# Side-chain swaps in a nanobody against a DUF2007 domain-containing protein

Target, a DUF2007 domain-containing protein from Bacteroidales: MSELKTVAKFADPMLASISQGLLESNGIRAEIFGEVSSYPSFNVAEQDIELKVNAEDYDSALSILAASDKAE

Starting nanobody: QVQLVESGGGLVQAGGSLRLSCTASGRTISTYNVAWFRQAPGKEREFLATVNMRSGEAYYMDSVKGRFTISRDKGKNTVYLQMDSLKPEDTAVYYCTAYRLSPPGTLYWGQGTQVTVSS

Predicted complex (target, then binder):
Amino acid sequence: MSELKTVAKFADPMLASISQGLLESNGIRAEIFGEVSSYPSFNVAEQDIELKVNAEDYDSALSILAASDKAE
Amino acid sequence: QVQLVESGGGLVQAGGSLRLSCTASGRTISTYNVAWFRQAPGKEREFLATVNMRSGEAYYMDSVKGRFTISRDKGKNTVYLQMDSLKPEDTAVYYCTAYRLSPPGTLYWGQGTQVTVSS
């Protein structure tokens, strides 16, 4: 039923955590995928951290993340 | 480019309150978001709350919602974390970070400030 879609990718696990929290505080369940070592990635393709949401939440999640830096 | 300094940590009894500050220098953070994280011994860093410096809009993780309040003062280039109803499990080093998500970039971190909550 629910298909997970990637709304964002990160090299930094802390940005992934912030983004997950932003989505969840807006009522969107978000999951982080990708193993992160205690060392920064030497190759972004090997250390991709993906933030995924249910397909039904995809457009809303993109909007919330895009708005995070905007001023009113 | 941006230097962040946390302050306001200390020892407090359970049920007490502390107010942490995070002040930026080098350049203004008025166009950034600022987040608070904490790291307890032997645990991973935990995201707590974030505020948009432009709008003042704030978001909280459930673990601190209702007890912690994040706020900002653009004129002083400073973000605060008011921590009420503190528990021993809140004992940690607290860090602030300035960041953007569109596009994601380098996080700027402070040195951290120790908060110890005794029973």

The site comprised a largely hydrophobic target helix, running from M14 to N26, and a more polar stretch around target S68, D69 and K70. The nanobody covered the helix with framework, CDR2 and CDR3 side chains, while all three CDRs hydrogen-bonded to the polar stretch. Numbering is sequential along each chain and follows no antibody scheme.

All structures and binding changes described here were computed, not measured. Each variant was compared with its parent sequence, the best design up to that point.

## G105P

G105, in the binder's CDR3, only grazed target L15. The binder with G105P was predicted to match the parent sequence. Proline also just brushed L15. Elsewhere, hydrogen bonds to target S68 and D69 were added while contacts with target F10 and D12 were lost, possibly an even trade. The swap was not kept.

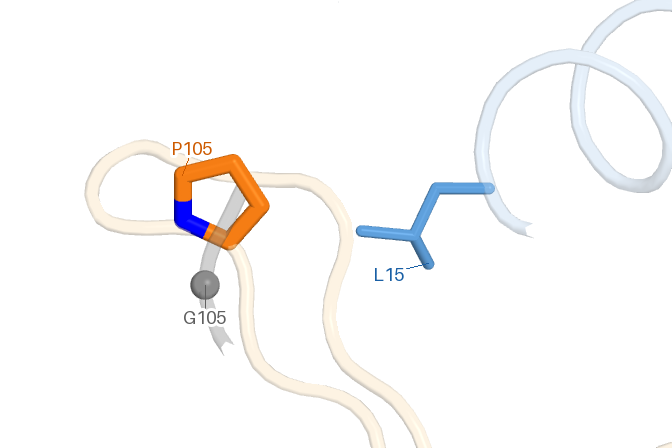
G105P beside target L15, with the old side chain in gray, the new one in orange and target residues in blue. Only one of the repeated predictions is pictured each time, with dashes for its possible hydrogen bonds; some don't hold up in repeat predictions, and the text doesn't count them.

## S102H

Binder S102, in CDR3, hydrogen-bonded to the backbone of target L65 and, through its own backbone, to target D69. In the S102H variant, modelled recognition equalled that of the parent sequence, which was retained. Histidine preserved both bonds and added packing against target L65 and A66, which apparently counted for little.

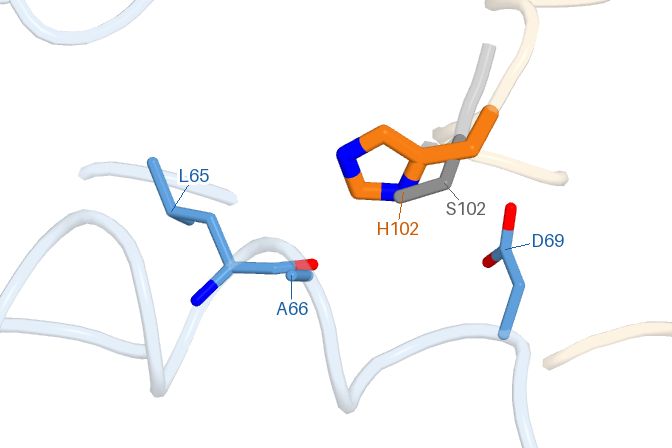
S102H with target L65, A66 and D69.

## P104Q

P104, in CDR3, rested against target F10. With P104Q, the computed interaction was essentially undisturbed. Glutamine gave up F10 and only skimmed target Q47, suggesting that the proline's contact was dispensable. The parent sequence stood.

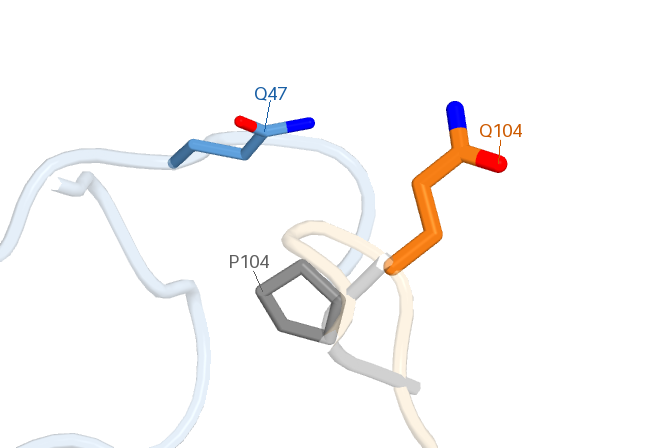
P104Q near target Q47, with the old binder laid onto the new pose.

## T50D

Binder T50, in CDR2, packed against target L22. The predicted outcome of T50D was a large loss of affinity, and the swap was dropped. No reliable bound arrangement emerged. A likely cause is the cost of stripping water from a carboxylate to place it against a hydrophobic helix.

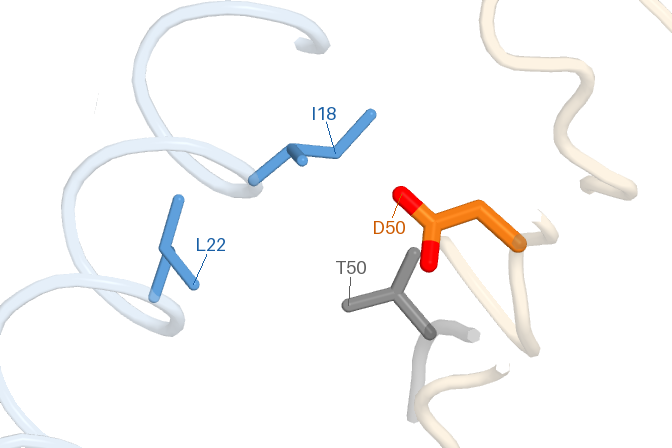
T50D with target I18 and L22.

## Y99R

Y99, in CDR3, lay against target L15 and I18. Y99R was computed to be strongly destabilizing for binding and was discarded. The variant could not be placed on the target with confidence. Arginine probably suited this patch poorly because it put a charge where an aromatic ring had covered aliphatic side chains.

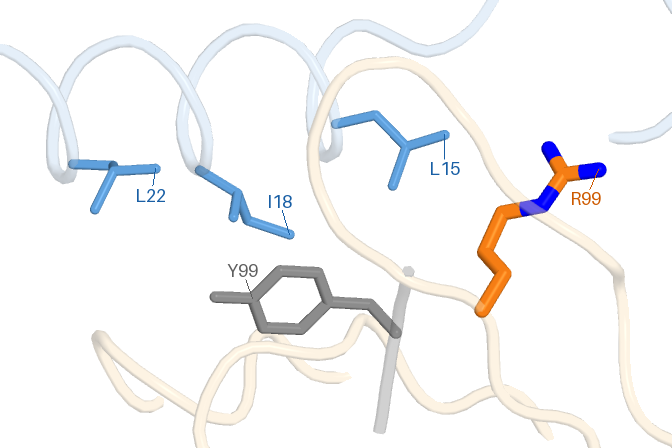
Y99R with target L15, I18 and L22.

## T31D+E57I+G105P

Binder T31 in CDR1 and E57 in CDR2 had no steady target contact, and G105 grazed target L15. With T31D+E57I+G105P, predicted affinity stayed about where it was. The new D31 brushed target D69, I57 found no partner, and the other shifts largely resembled those of G105P alone. None of the swaps was carried forward.

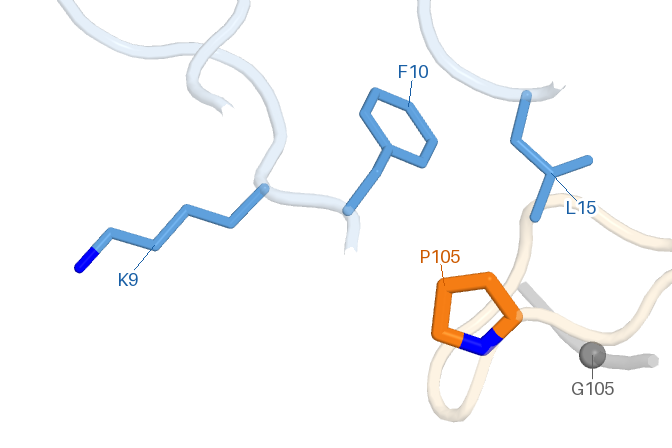
G105P in the triple variant, with target K9, F10 and L15.

## L101I+S102N+L107P

In CDR3, the backbones of L101 and S102 bonded to target D69, S102 also bonded to target L65, and L107 lay against target D12 and L15. The binder with L101I+S102N+L107P was expected to bind about as well as the parent sequence, which stayed in place. All those contacts survived, and N102 added a bond to the backbone of target A66. The tolerance may partly reflect that backbone bonds do not require one particular side chain.

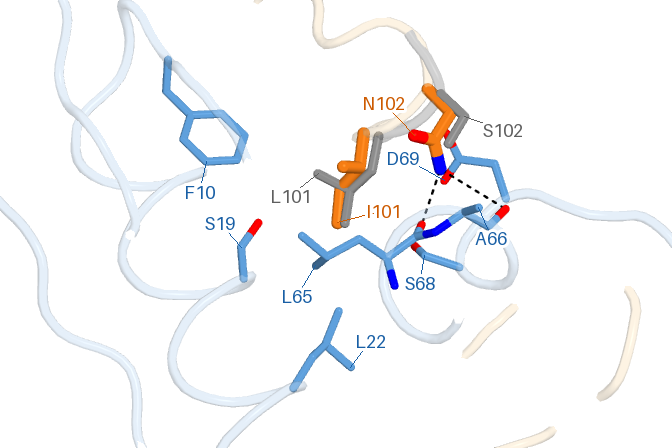
L101I and S102N with target F10, S19, L22, L65, A66, S68 and D69.

## Y99R+S102T+L107Y

Binder Y99 covered target L15 and I18, S102 bonded to target L65 and D69, and L107 met target D12 and L15. In the Y99R+S102T+L107Y variant, predicted recognition was far poorer than in the parent sequence, and the set was dropped. No trustworthy pose was found. Y99R had caused a large loss alone and could account for this one, leaving the other swaps unjudged.

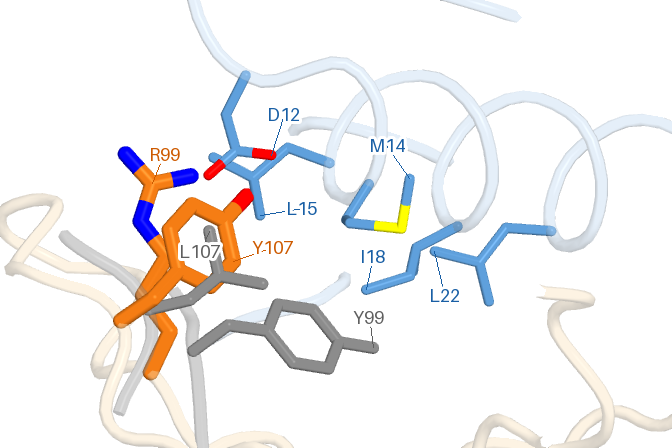
L107Y and Y99R laid onto the earlier design's pose, with target D12, M14, L15, I18 and L22.

## N33S+T50V+L101Q

N33, in CDR1, hydrogen-bonded to target D69 and the backbone of target S68. Binder T50 touched target L22, and the L101 backbone bonded to D69. With N33S+T50V+L101Q, the modelled interaction was undermined, so the parent sequence remained. The pose was too uncertain to assign contacts. Serine may have been too short to replace asparagine's bonds, but no swap was isolated.

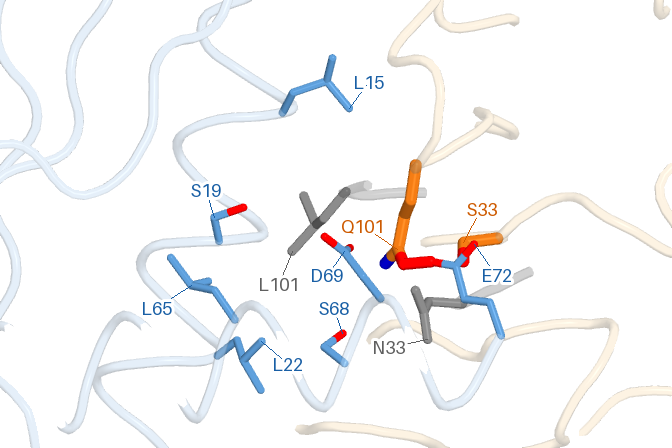
L101Q and N33S with target L15, S19, L22, L65, S68, D69 and E72.

## Y59T

Binder Y59, in CDR2, leaned on target L22 and S25. The predicted outcome of Y59T was a gain of affinity, and this variant became the parent sequence. Threonine kept only the L22 contact, so added packing does not explain the gain. A smaller side chain may simply have fitted this end of the helix more easily.

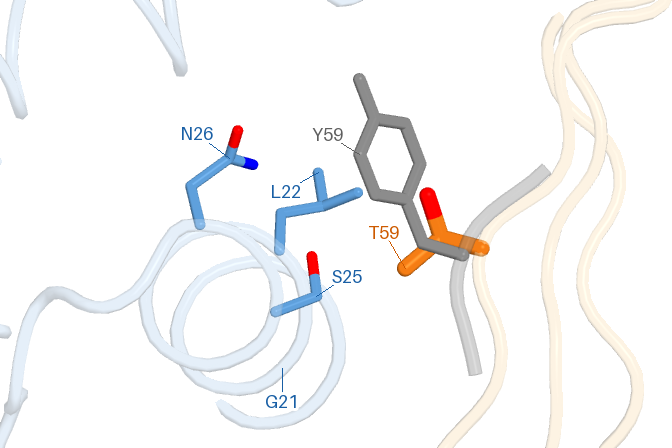
Y59T with target G21, L22, S25 and N26.

## G105P+T106L+L107V

In the new parent sequence, G105 grazed target L15, while its CDR3 neighbors T106 and L107 had no steady contact. G105P+T106L+L107V was computed to stabilize binding, and all three swaps were carried forward.

P105 and V107 both packed against target L15, with L106 just reaching it. Farther off, binder T59 exchanged its contact with target L22 for a hydrogen bond to target S25. Better hydrophobic cover of L15 is a plausible reason for the gain. The credit belongs to the set, as G105P alone had been neutral in the starting design and the others were not tried singly.

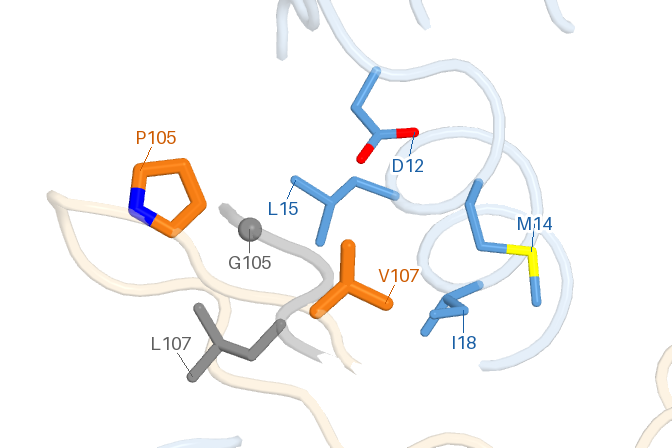
L107V and G105P with target D12, M14, L15 and I18, the old binder laid onto the new pose.

## T59S

Binder T59 now touched and hydrogen-bonded to target S25. With T59S, predicted affinity held about level, and threonine was retained. Serine kept those contacts and added a bond to target N26, while binder R54 lost one to the backbone of target D69. Either small hydroxyl side chain seemed to suit the position.

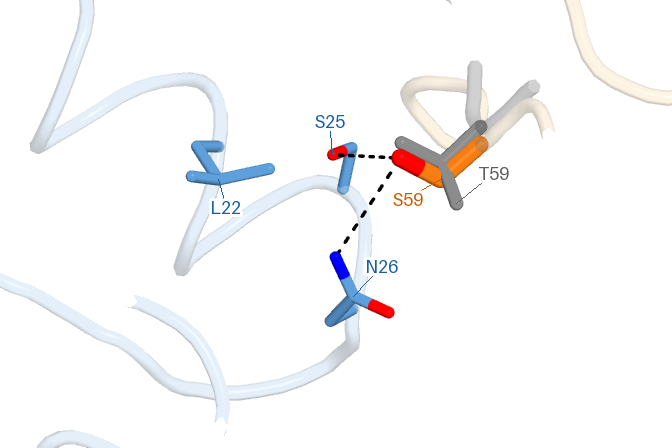
T59S with target L22, S25 and N26.

## R100N+S102E+V107I

In CDR3, R100 lightly touched target L15 and D69, S102 bonded to D69 through both backbone and side chain, and V107 packed against L15. The binder with R100N+S102E+V107I was predicted to underperform the parent sequence and was set aside.

N100 packed against target D69, and I107 against target D12 and L15. E102 formed a salt bridge with target K70 but brought its negative charge close to D69, where serine had offered a hydrogen bond. That repulsion may have outweighed the salt bridge, although the other swaps could have contributed.

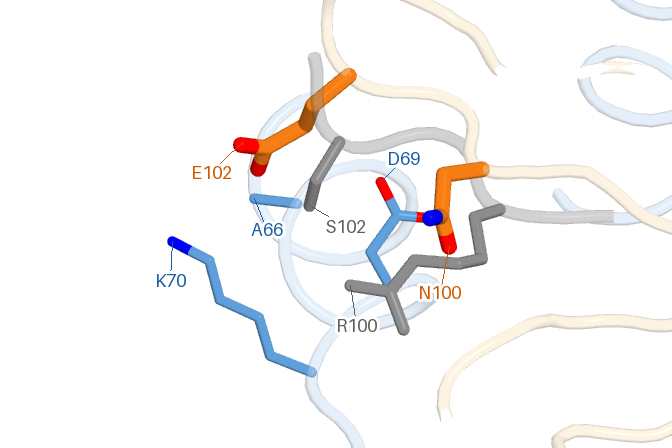
S102E and R100N with target A66, D69 and K70.

## L101S

The only steady contact of binder L101 was its backbone bond to target D69. In the L101S variant, computed recognition was far poorer than in the parent sequence, so leucine stayed. Serine lost that bond and merely skimmed target L15 and D69. The leucine side chain may have braced CDR3 so that its backbone could meet D69.

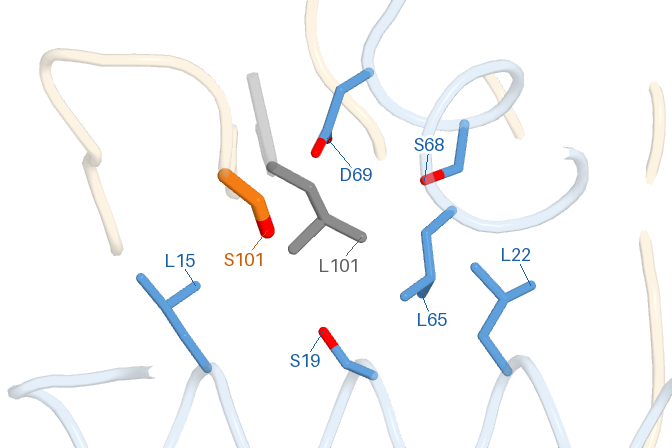
L101S with target L15, S19, L22, L65, S68 and D69.

## L101M

The same binder leucine, with its backbone bond to target D69, was next swapped for methionine. The modelled interaction was weakened, though less than by serine, and the swap was dropped. Methionine kept the bond and added packing against target L15, I18 and S19, so the contacts do not explain the loss. Since isoleucine had been tolerated in an earlier combination, a branched aliphatic side chain may support the loop better than a flexible one.

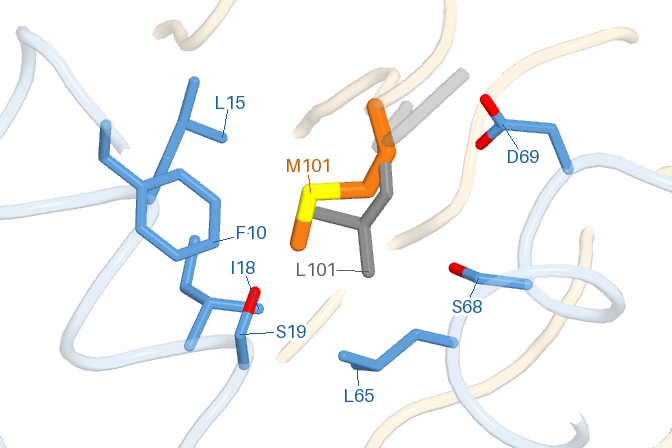
L101M with target F10, L15, I18, S19, L65, S68 and D69.

## S30N+T31D+Y32L

S30, T31 and Y32, in CDR1, made no steady contact with the target. The prediction for S30N+T31D+Y32L was a gain of affinity, and the variant became the parent sequence. The new residues made no steady contact either. Binder N52 regained a bond to the backbone of target K70, while binder R54 lost one to target D69. An indirect effect on loop shape beside binder N33 is possible, but the contacts offer no clear explanation.

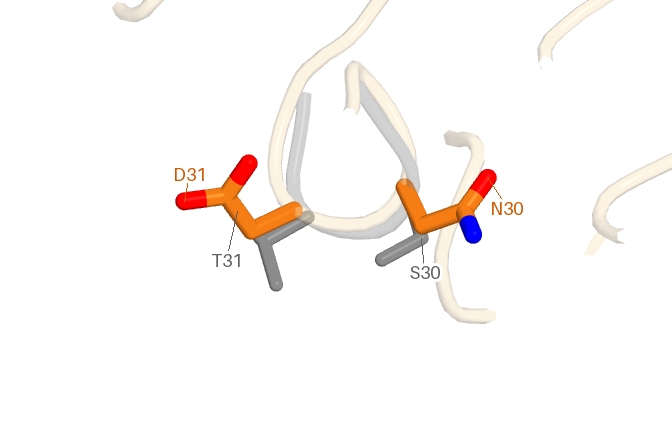
S30N and T31D, with no target residue close enough to be drawn.

## N33L+T50I+R100A

Binder N33 hydrogen-bonded to target S68 and D69, T50 grazed target L22, and R100 brushed target L15 and D69. N33L+T50I+R100A was computed to destabilize binding severely and was rejected. No dependable complex emerged. Leucine cannot make asparagine's side-chain hydrogen bonds, which makes N33L a reasonable suspect, though the three effects were not separated.

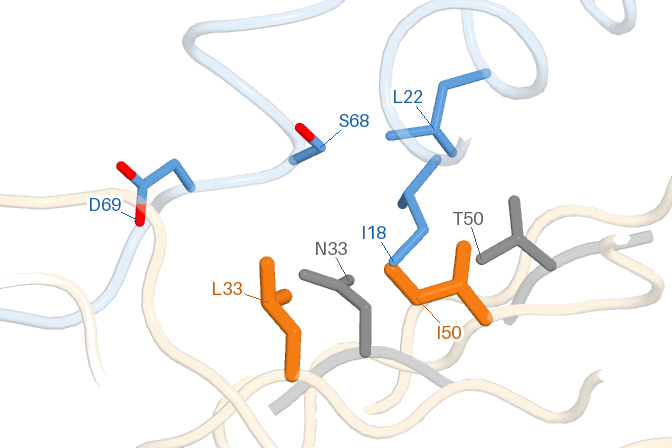
N33L and T50I with target I18, L22, S68 and D69.

## N52G+E57P+R100K

N52, in CDR2, bonded to the backbones of target S68 and K70. Binder E57 had no steady partner, and R100 brushed target L15 and D69. With N52G+E57P+R100K, predicted affinity fell sharply, and the parent sequence was kept.

Neither G52 nor P57 held a contact, and K100 only grazed target D69. Binder N33 and T59 also lost bonds, to target S68 and S25 respectively. Removing the N52 amide probably mattered, but glycine and proline could also have reshaped CDR2.

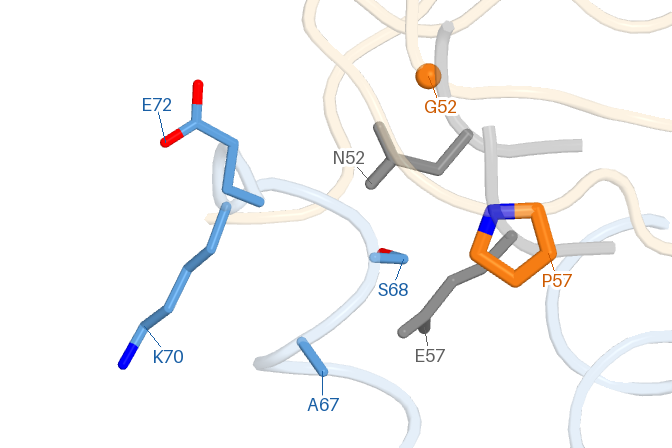
N52G and E57P with target A67, S68, K70 and E72.

## The final design

The best design overall combined Y59T, G105P+T106L+L107V and S30N+T31D+Y32L. It was predicted to bind far better than the starting nanobody, with moderate confidence in the modelled interface.

Final sequence: QVQLVESGGGLVQAGGSLRLSCTASGRTINDLNVAWFRQAPGKEREFLATVNMRSGEATYMDSVKGRFTISRDKGKNTVYLQMDSLKPEDTAVYYCTAYRLSPPPLVYWGQGTQVTVSS

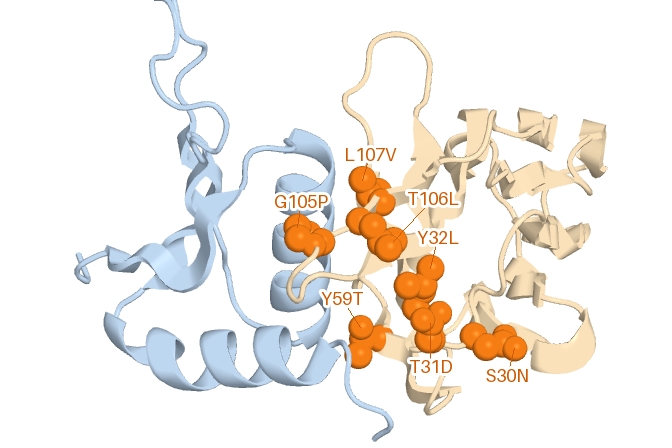
The whole final complex, with the target in pale blue, the binder in pale orange and the side chains that differ from the start as orange spheres.

## What this target wants from a binder

Along the target helix, the predictions favored hydrophobic cover. Binder F37, T97 and Y99 met target I18, binder W109 met target M14, and binder P105 and V107 met target L15. Near target S25, a small hydroxyl residue, threonine or serine, suited binder position 59 better than tyrosine.

At target S68 to K70, the predictions favored hydrogen bonds from the binder's N33 and N52 side chains and from its backbone at positions 101 and 102. Both asparagines appeared worth keeping, although they were only changed in combinations. Position 101 did best with a branched aliphatic residue, and position 102 accepted serine, histidine or asparagine.

The predictions argued against aspartate at binder position 50 and arginine at 99, both charges facing the hydrophobic helix, and against serine or methionine at 101. With less certainty, they disfavored an acid at 102, next to target D69. Extra contacts alone were a poor guide to predicted affinity, and one gain came from CDR1 swaps that made no steady contact at all.